# Substitutions in a nanobody against a DUF4911 protein

The target is a DUF4911 domain-containing protein from Nitrospinota.

Target sequence: MTTAPTETVQLRYEVETKDIAYIVSIFECYENFAIVRTIDRSRGWIELITAPHFVEETITMMKALASEISLRRIEDSES

Starting nanobody, numbered sequentially along the chain: QVQLQESGGGLVQAGGSLRLSCAASGSIGSLYPMGWYRQAPGKEREFVATILARGATLYADSVKGRFTISRDNAKNTVYLQMNSLKPEDTAVYYCAVLVPPDYYGSYYELYWGQGTQVTVSS

This is the structural model for those sequences.
């Protein structure tokens, strides 16, 4: 990808605020397919920014985390 | 203060199997994510597999279907069963644990073992 506007996908999740650092650490330490950005810390809203071809792997990682911590995916229209 | 000791590496022919073990010691009051990375000569260290605190597992695409990670919680030990080994699996395999911040640290940190050599001959 050589252009400044990117083919990125944003997946949004609501998590507990105490778990945000953990989620960041997981993505930084394992595979690093996505970047975690906090949308609203008080509500626990985060955004995973990834490439289209990593969407499935990103969702798989979040599903694995969902068995460990409380999180749910939220739709883009709710932002 | 967390110490990791890997074992089980060695020389094996392609198509063979090995089982790596990683015993964690020290004061870890909860189960933490533990996993395996590997580094071949001249390459960057790469993720292999992890098992999360409550048992969920994640694998690198290059090892899915061939490697299995498991944990014995009573022994605080993580295992990597490696089947259908290929020459490209040759590397030093490192155990790692992801430790949450506490009085001794300010971030989640990976703590590493010393590594165990796996060599797969063609």
């Amino acid at each position: 990808m050589t252009t400044a506007p990117t083919e990125t996908v944003q997946l949004r999740y609501e998590v507990e605020t105490k778990d945000i650092a953990y989620i960041v650490s997981i993505f930084e330490c394992y595979e690093n397919f996505a970047i975690v950005r906090t949308i609203d810390r008080s509500r626990g809203w985060i955004e995973l920014i990834t490439a289209p071809h990593f969407v499935e792997e990103t969702i798989t990682m979040m599903k694995a985390l969902a068995s460990e911590i409380s999180l749910r995916r939220i739709e883009d229209s709710e932002s | 203060q967390v110490q990791l000791q890997e074992s089980g590496g060695g020389l094996v022919q392609a198509g063979g199997s090995l089982r790596l073990s990683c015993a964690a010691s020290g004061s870890i009051g909860s189960l933490y994510p533990m996993g395996w990375y590997r580094q071949a000569p001249g390459k960057e260290r790469e993720f292999v597999a992890t098992i999360l605190a409550r048992g969920a597992t994640l694998y690198a695409d290059s090892v899915k279907g061939r490697f299995t990670i498991s944990r014995d919680n009573a022994k605080n030990t993580v295992y990597l069963q490696m089947n259908s080994l290929k020459p490209e699996d040759t590397a030093v395999y490192y155990c790692a644990v992801l430790v949450p911040p506490d009085y001794y640290g300010s971030y989640y940190e990976l703590y590493w073992g010393q590594g165990t050599q796996v060599t797969v001959s063609s």

All structures and effects described here are computed predictions, plausible but untested by experiment.

## CDR2 and CDR3 against the target helices

The first candidate, L52I/L98I, changes two binder leucines. Leu52 in CDR2 rests against target Ala64, Leu65 and Glu68, and Leu98 in CDR3 against target Tyr22, Ser25 and Ile26. The calculation strongly disfavors the pair and yields no reliable bound structure. Isoleucine branches closer to the backbone than leucine and may fit poorly at either site.

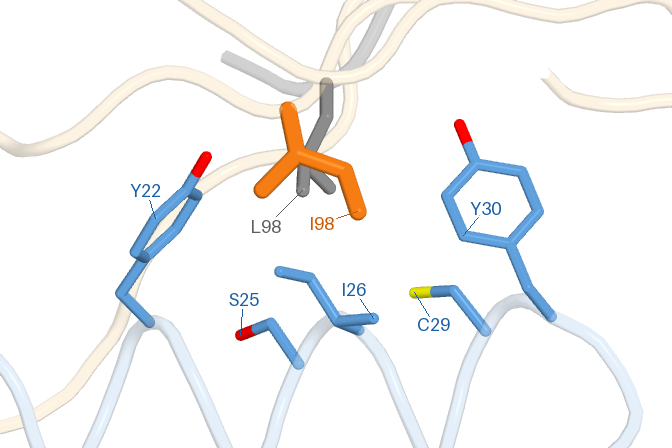
L98I near target Tyr22, Ser25, Ile26, Cys29 and Tyr30, with the old side chain gray, the new one orange and target residues blue. Each close-up shows one of several predicted models, with close polar atoms joined by dashes; the description keeps to bonds found in a majority of the models.

Y108H replaces a CDR3 tyrosine that lies against target Ala21, Tyr22 and Ser25. Predicted binding is weaker, and the nanobody's placement becomes uncertain. The smaller, more polar histidine ring probably covers this helical surface less well.

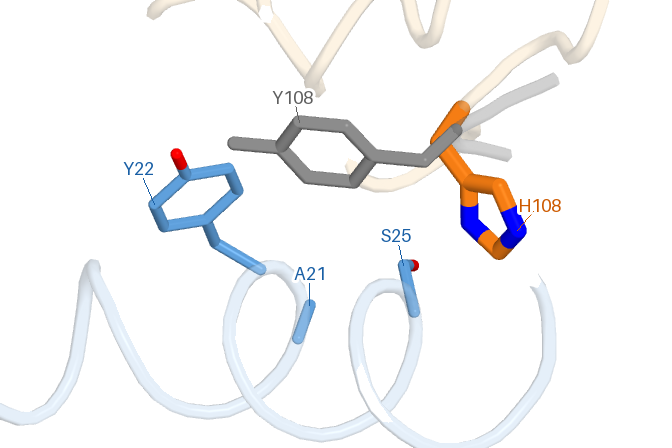
Y108H beside target Ala21, Tyr22 and Ser25.

L98M alters only the leucine facing target Tyr22, Ser25 and Ile26. The substitution is predicted to be neutral. Methionine keeps those contacts and reaches target Cys29 and Tyr30, so a flexible hydrophobic chain seems acceptable, although its reach brings no advantage. The starting design remains the incumbent, the best design so far.

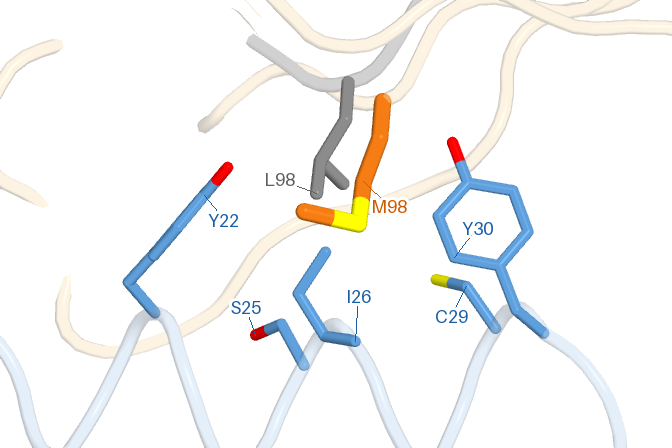
L98M with target Tyr22, Ser25, Ile26, Cys29 and Tyr30.

## CDR1 and the surrounding hydrophobic contacts

In CDR1, P33I replaces a proline that touches target Tyr22. The predicted effect is negative, with no dependable model of the complex. Isoleucine may be too bulky for the space beside that ring.

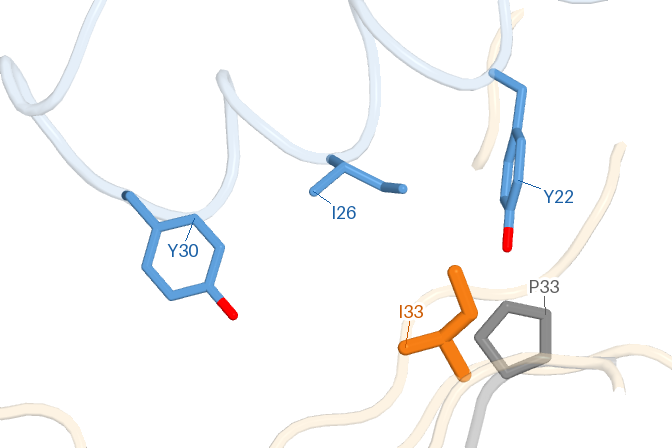
P33I near target Tyr22, Ile26 and Tyr30.

L52I/L110N changes the leucine on target Ala64, Leu65 and Glu68 together with CDR3 Leu110, which meets target Cys29. This candidate is disfavored by the calculation, and its binding geometry is unresolved. Since both isoleucine-52 candidates fare poorly, that shared substitution is suspect, but neither tests it alone.

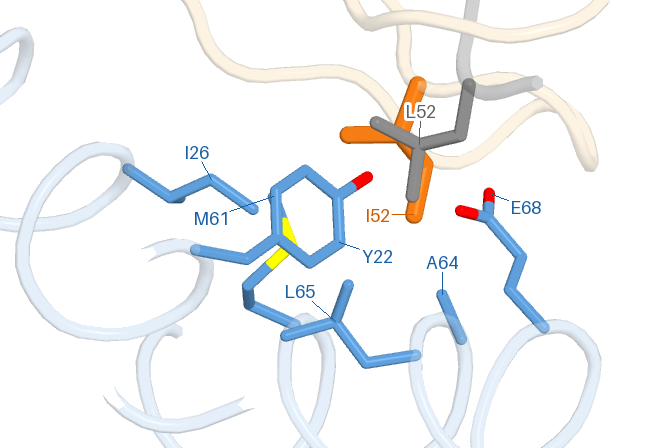
L52I among target Tyr22, Ile26, Met61, Ala64, Leu65 and Glu68.

G35F adds an aromatic ring in CDR1, where glycine makes no lasting contact with the target. Predicted binding is stronger, and this candidate becomes the incumbent. Phe35 meets target Cys29, probably filling space that glycine leaves empty. Nearby, binder Pro33 gains contact with target Ile26, and the backbone of binder Phe47 hydrogen-bonds to target Glu31. Binder Leu58 now touches target Tyr30, while binder Thr50 leaves it.

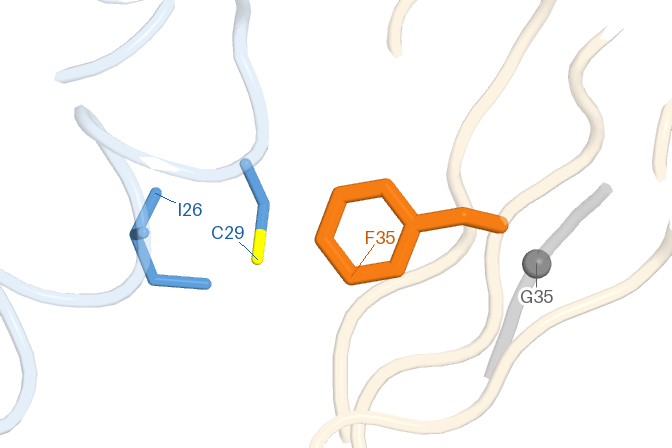
G35F beside target Ile26 and Cys29.

L52K/A56M alters two CDR2 residues: the leucine against target Ala64, Leu65 and Glu68, and an alanine against target Ala64. The pair is predicted to be strongly deleterious, and no credible complex emerges. Lysine may place a charge on a largely nonpolar patch, or methionine may crowd the helix; their effects cannot be separated.

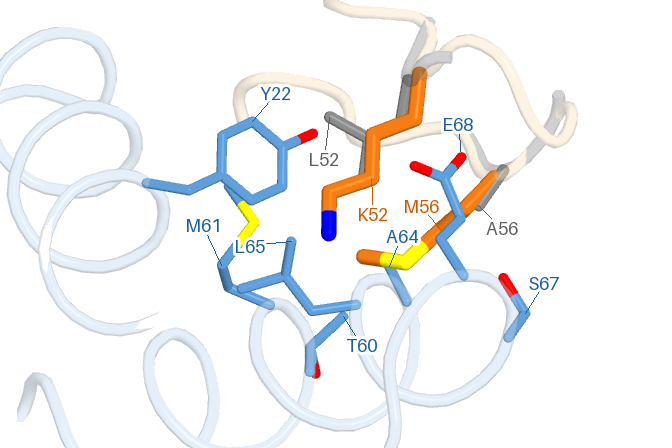
L52K/A56M laid onto the earlier design's pose, with target Tyr22, Thr60, Met61, Ala64, Leu65, Ser67 and Glu68.

L110S puts a small polar residue in place of the leucine touching target Cys29. The calculation shows no clear preference, so the incumbent stands. Serine has no persistent target contact, while binder Arg54 and Ala56 gain hydrogen bonds to target Glu68. Leu110 appears dispensable, perhaps because binder Phe35 also covers Cys29.

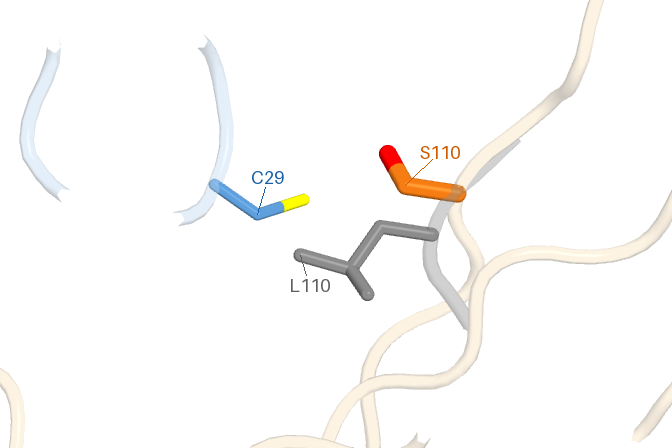
L110S near target Cys29.

## The surface from Tyr22 to Glu68 of the target

L52R introduces arginine where leucine lies on target Ala64, Leu65 and Glu68. Predicted binding is much weaker, with no trustworthy bound arrangement. A salt bridge to Glu68 might seem attractive, but the site probably needs a compact nonpolar group more than a complementary charge.

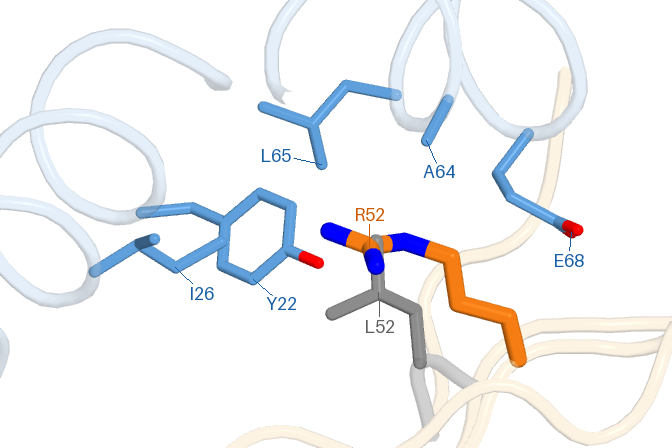
L52R with target Tyr22, Ile26, Ala64, Leu65 and Glu68.

T50V exchanges a hydroxyl for a methyl group at a CDR2 position that now lacks a stable target contact. The predicted effect is negligible, and the substitution is not kept. Valine only grazes target Met61, while binder Phe47 loses its hydrogen bond to target Glu31 and binder Leu58 leaves target Ala64. These small shifts may offset one another.

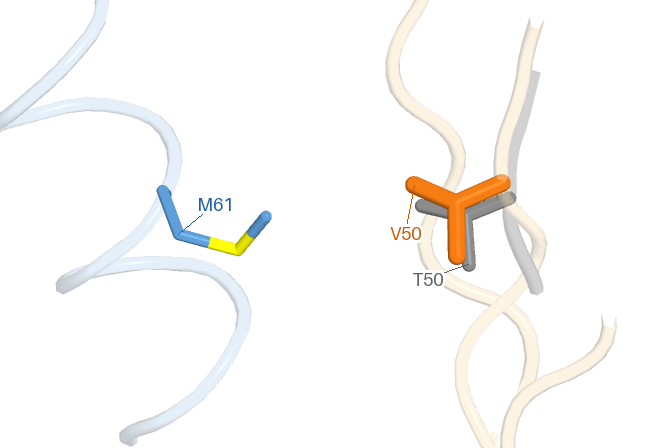
T50V near target Met61.

P33A/L110S shortens both the proline against target Tyr22 and Ile26 and the leucine against target Cys29. The pair is predicted to be beneficial and becomes the incumbent. Ala33 only brushes Tyr22 and Ile26, and Ser110 makes no steady contact. However, binder Phe35 now reaches target Ile26 and Tyr30, and binder Leu52 reaches target Met61. Because L110S alone is neutral in the same background, P33A probably supplies the gain, alone or in combination. A small residue may let its neighbors settle closer, consistent with the poorer result for isoleucine.

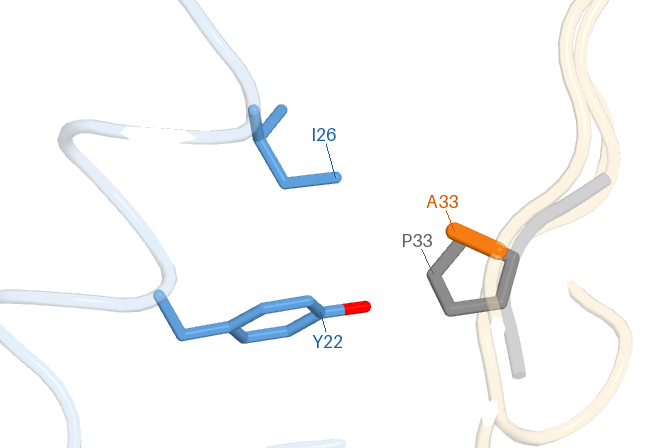
P33A beside target Tyr22 and Ile26.

L52F enlarges the leucine that now contacts target Met61, Ala64, Leu65 and Glu68. The calculation strongly disfavors it. Phenylalanine retains those partners and adds target Ile26, but binder Phe35 loses its own contact with Ile26, and the backbone of binder Ala53 loses a hydrogen bond to target Tyr22. The ring may be too large to fit without disturbing its neighbors, so hydrophobicity alone does not seem sufficient here.

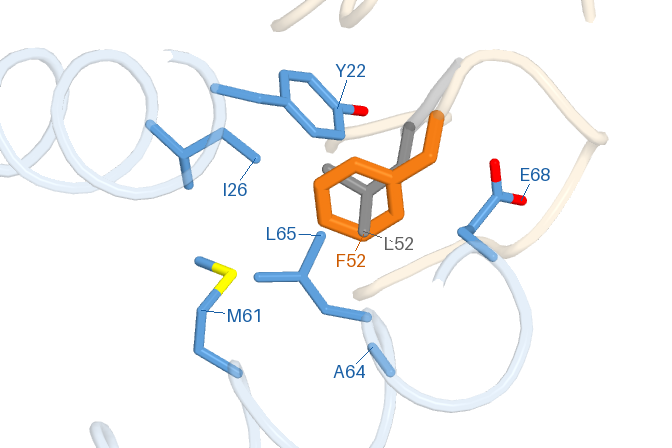
L52F among target Tyr22, Ile26, Met61, Ala64, Leu65 and Glu68.

L58V trims a CDR2 leucine lying against target Tyr30, Thr60 and Met61. The predicted effect is positive, and Val58 is carried into the new incumbent. Valine keeps Tyr30 and Met61 but releases Thr60. Elsewhere, binder Phe35 leaves target Tyr30, binder Leu52 leaves target Met61, and the Ala53 hydrogen bond to target Tyr22 disappears. These losses do not explain the gain, though a compact side chain may simply fit more easily.

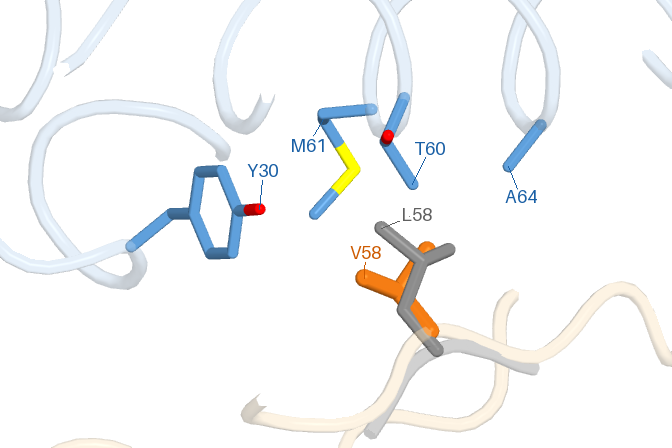
L58V with target Tyr30, Thr60, Met61 and Ala64.

## Loop side chains at the rim

S106K places a positive charge in CDR3, where serine has no regular target partner. Predicted binding is essentially unchanged. Lysine finds no partner either, which suggests that this position lies outside the interface.

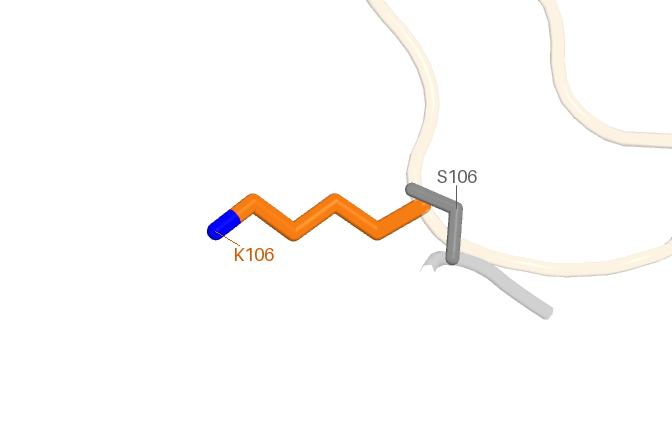
S106K, with no target residue close enough to draw.

R54K changes a CDR2 arginine that lies against target Glu68 and hydrogen-bonds with it, using the backbone of each residue. The substitution is predicted to be neutral and is not retained. Lysine preserves these interactions, and binder Tyr32 gains contact with target Tyr22. Arginine's guanidinium group therefore seems unnecessary.

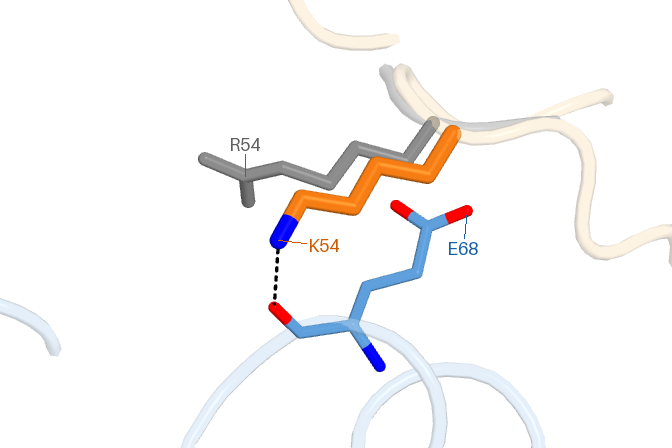
R54K beside target Glu68.

P101L replaces a CDR3 proline that has no sustained contact with the target. The calculation rates the candidate about level with the incumbent, which stays. Leucine also remains clear of the target, so its hydrophobic surface probably has nothing to cover.

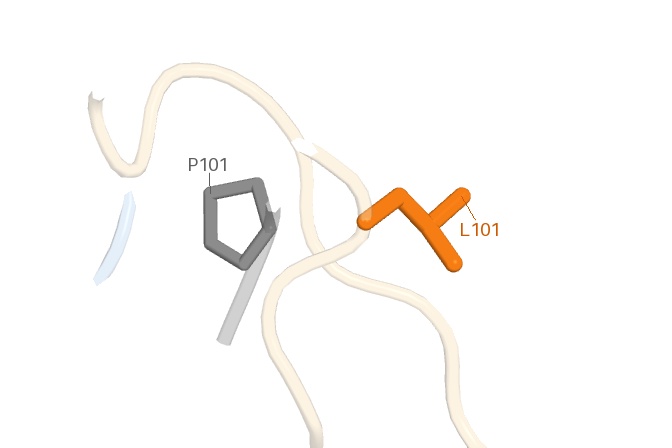
P101L, with no target residue within drawing range.

## The CDR2 turn and the central side chains

L52R/A53L changes the leucine on target Ala64, Leu65 and Glu68 along with the adjacent alanine, whose backbone hydrogen-bonds to Glu68. The predicted effect is strongly negative, and the complex cannot be modelled with confidence. L52R alone is similarly unfavorable in an earlier background, so arginine could account for this result, leaving the effect of Leu53 unknown.

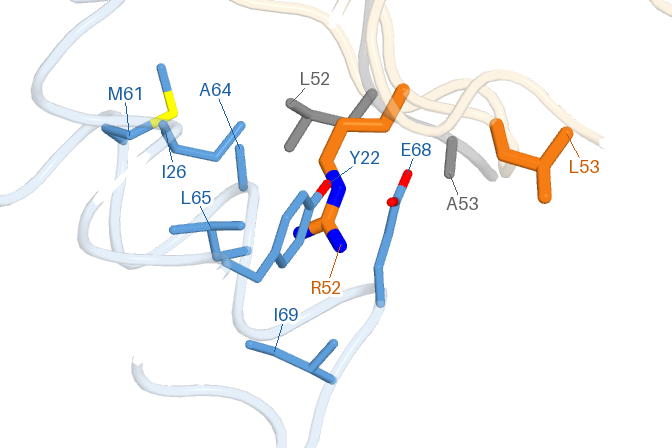
L52R/A53L laid onto the earlier design's pose, with target Tyr22, Ile26, Met61, Ala64, Leu65, Glu68 and Ile69.

F35M/V58Y replaces the phenylalanine on target Ile26 and Cys29 and the valine on target Tyr30 and Met61. Predicted binding is far weaker. Met35 keeps only Cys29, and Tyr58 holds Met61 but trades Tyr30 for Thr60. In the framework, binder Phe47 loses its packing and hydrogen bond with target Glu31, although binder Tyr37 gains a hydrogen bond to the backbone of target Tyr30. Poorer filling at position 35, crowding at position 58, or both could be responsible.

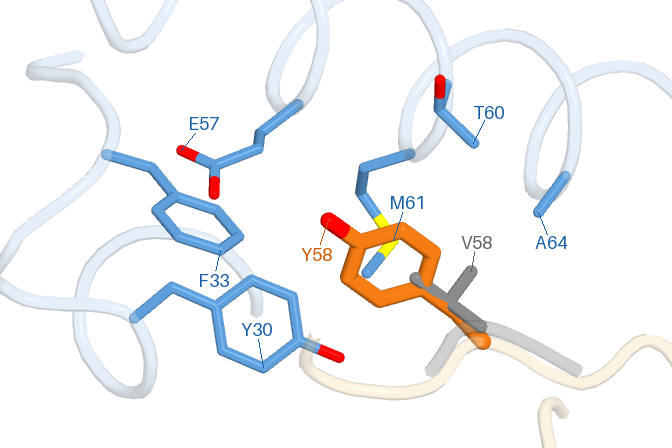
V58Y with target Tyr30, Phe33, Glu57, Thr60, Met61 and Ala64.

## What the target asks of a binder

The best design overall carries P33A/G35F/L58V/L110S. The calculation favors it strongly over the starting nanobody and models its interface with confidence.

Final sequence: QVQLQESGGGLVQAGGSLRLSCAASGSIGSLYAMFWYRQAPGKEREFVATILARGATVYADSVKGRFTISRDNAKNTVYLQMNSLKPEDTAVYYCAVLVPPDYYGSYYESYWGQGTQVTVSS

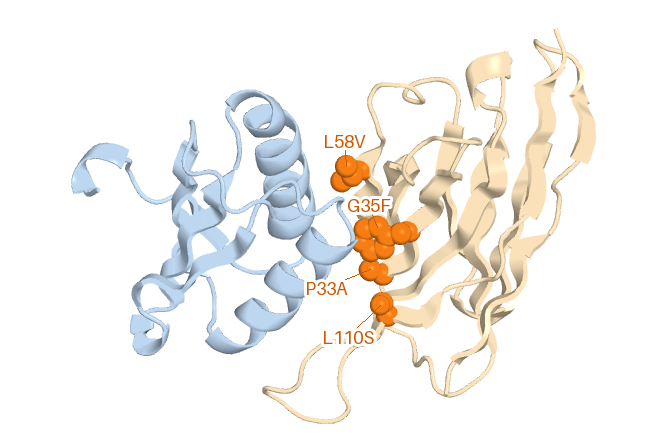
The whole final complex, with the target pale blue, the binder pale orange and side chains that differ from the start as orange spheres.

The predictions favor hydrophobic side chains of carefully matched size. On the target's Ala21 to Cys29 helix, they favor binder Phe35 over Ile26 and Cys29, a small alanine at position 33, leucine or methionine at 98, and tyrosine rather than histidine at 108. On the helix bearing Ala64, Leu65 and Glu68, binder Leu52 is preferred to every alternative tried, while a compact valine at 58 suits target Tyr30 and Met61.

The modelled interface also retains hydrogen bonds from the backbone of binder residues 53 to 56 to target Glu68, and from framework Tyr37 and Phe47 to the target's Cys29 to Glu31 segment. These look worth preserving, although their contributions are not tested separately. Binder positions 50, 54, 101, 106 and 110 tolerate the single substitutions tried.

The predictions argue against charge or aromatic bulk at position 52, against isoleucine at 33 and, less certainly, against a large residue at 58. They reward a side chain that fits alongside its neighbors more consistently than one that touches additional target residues.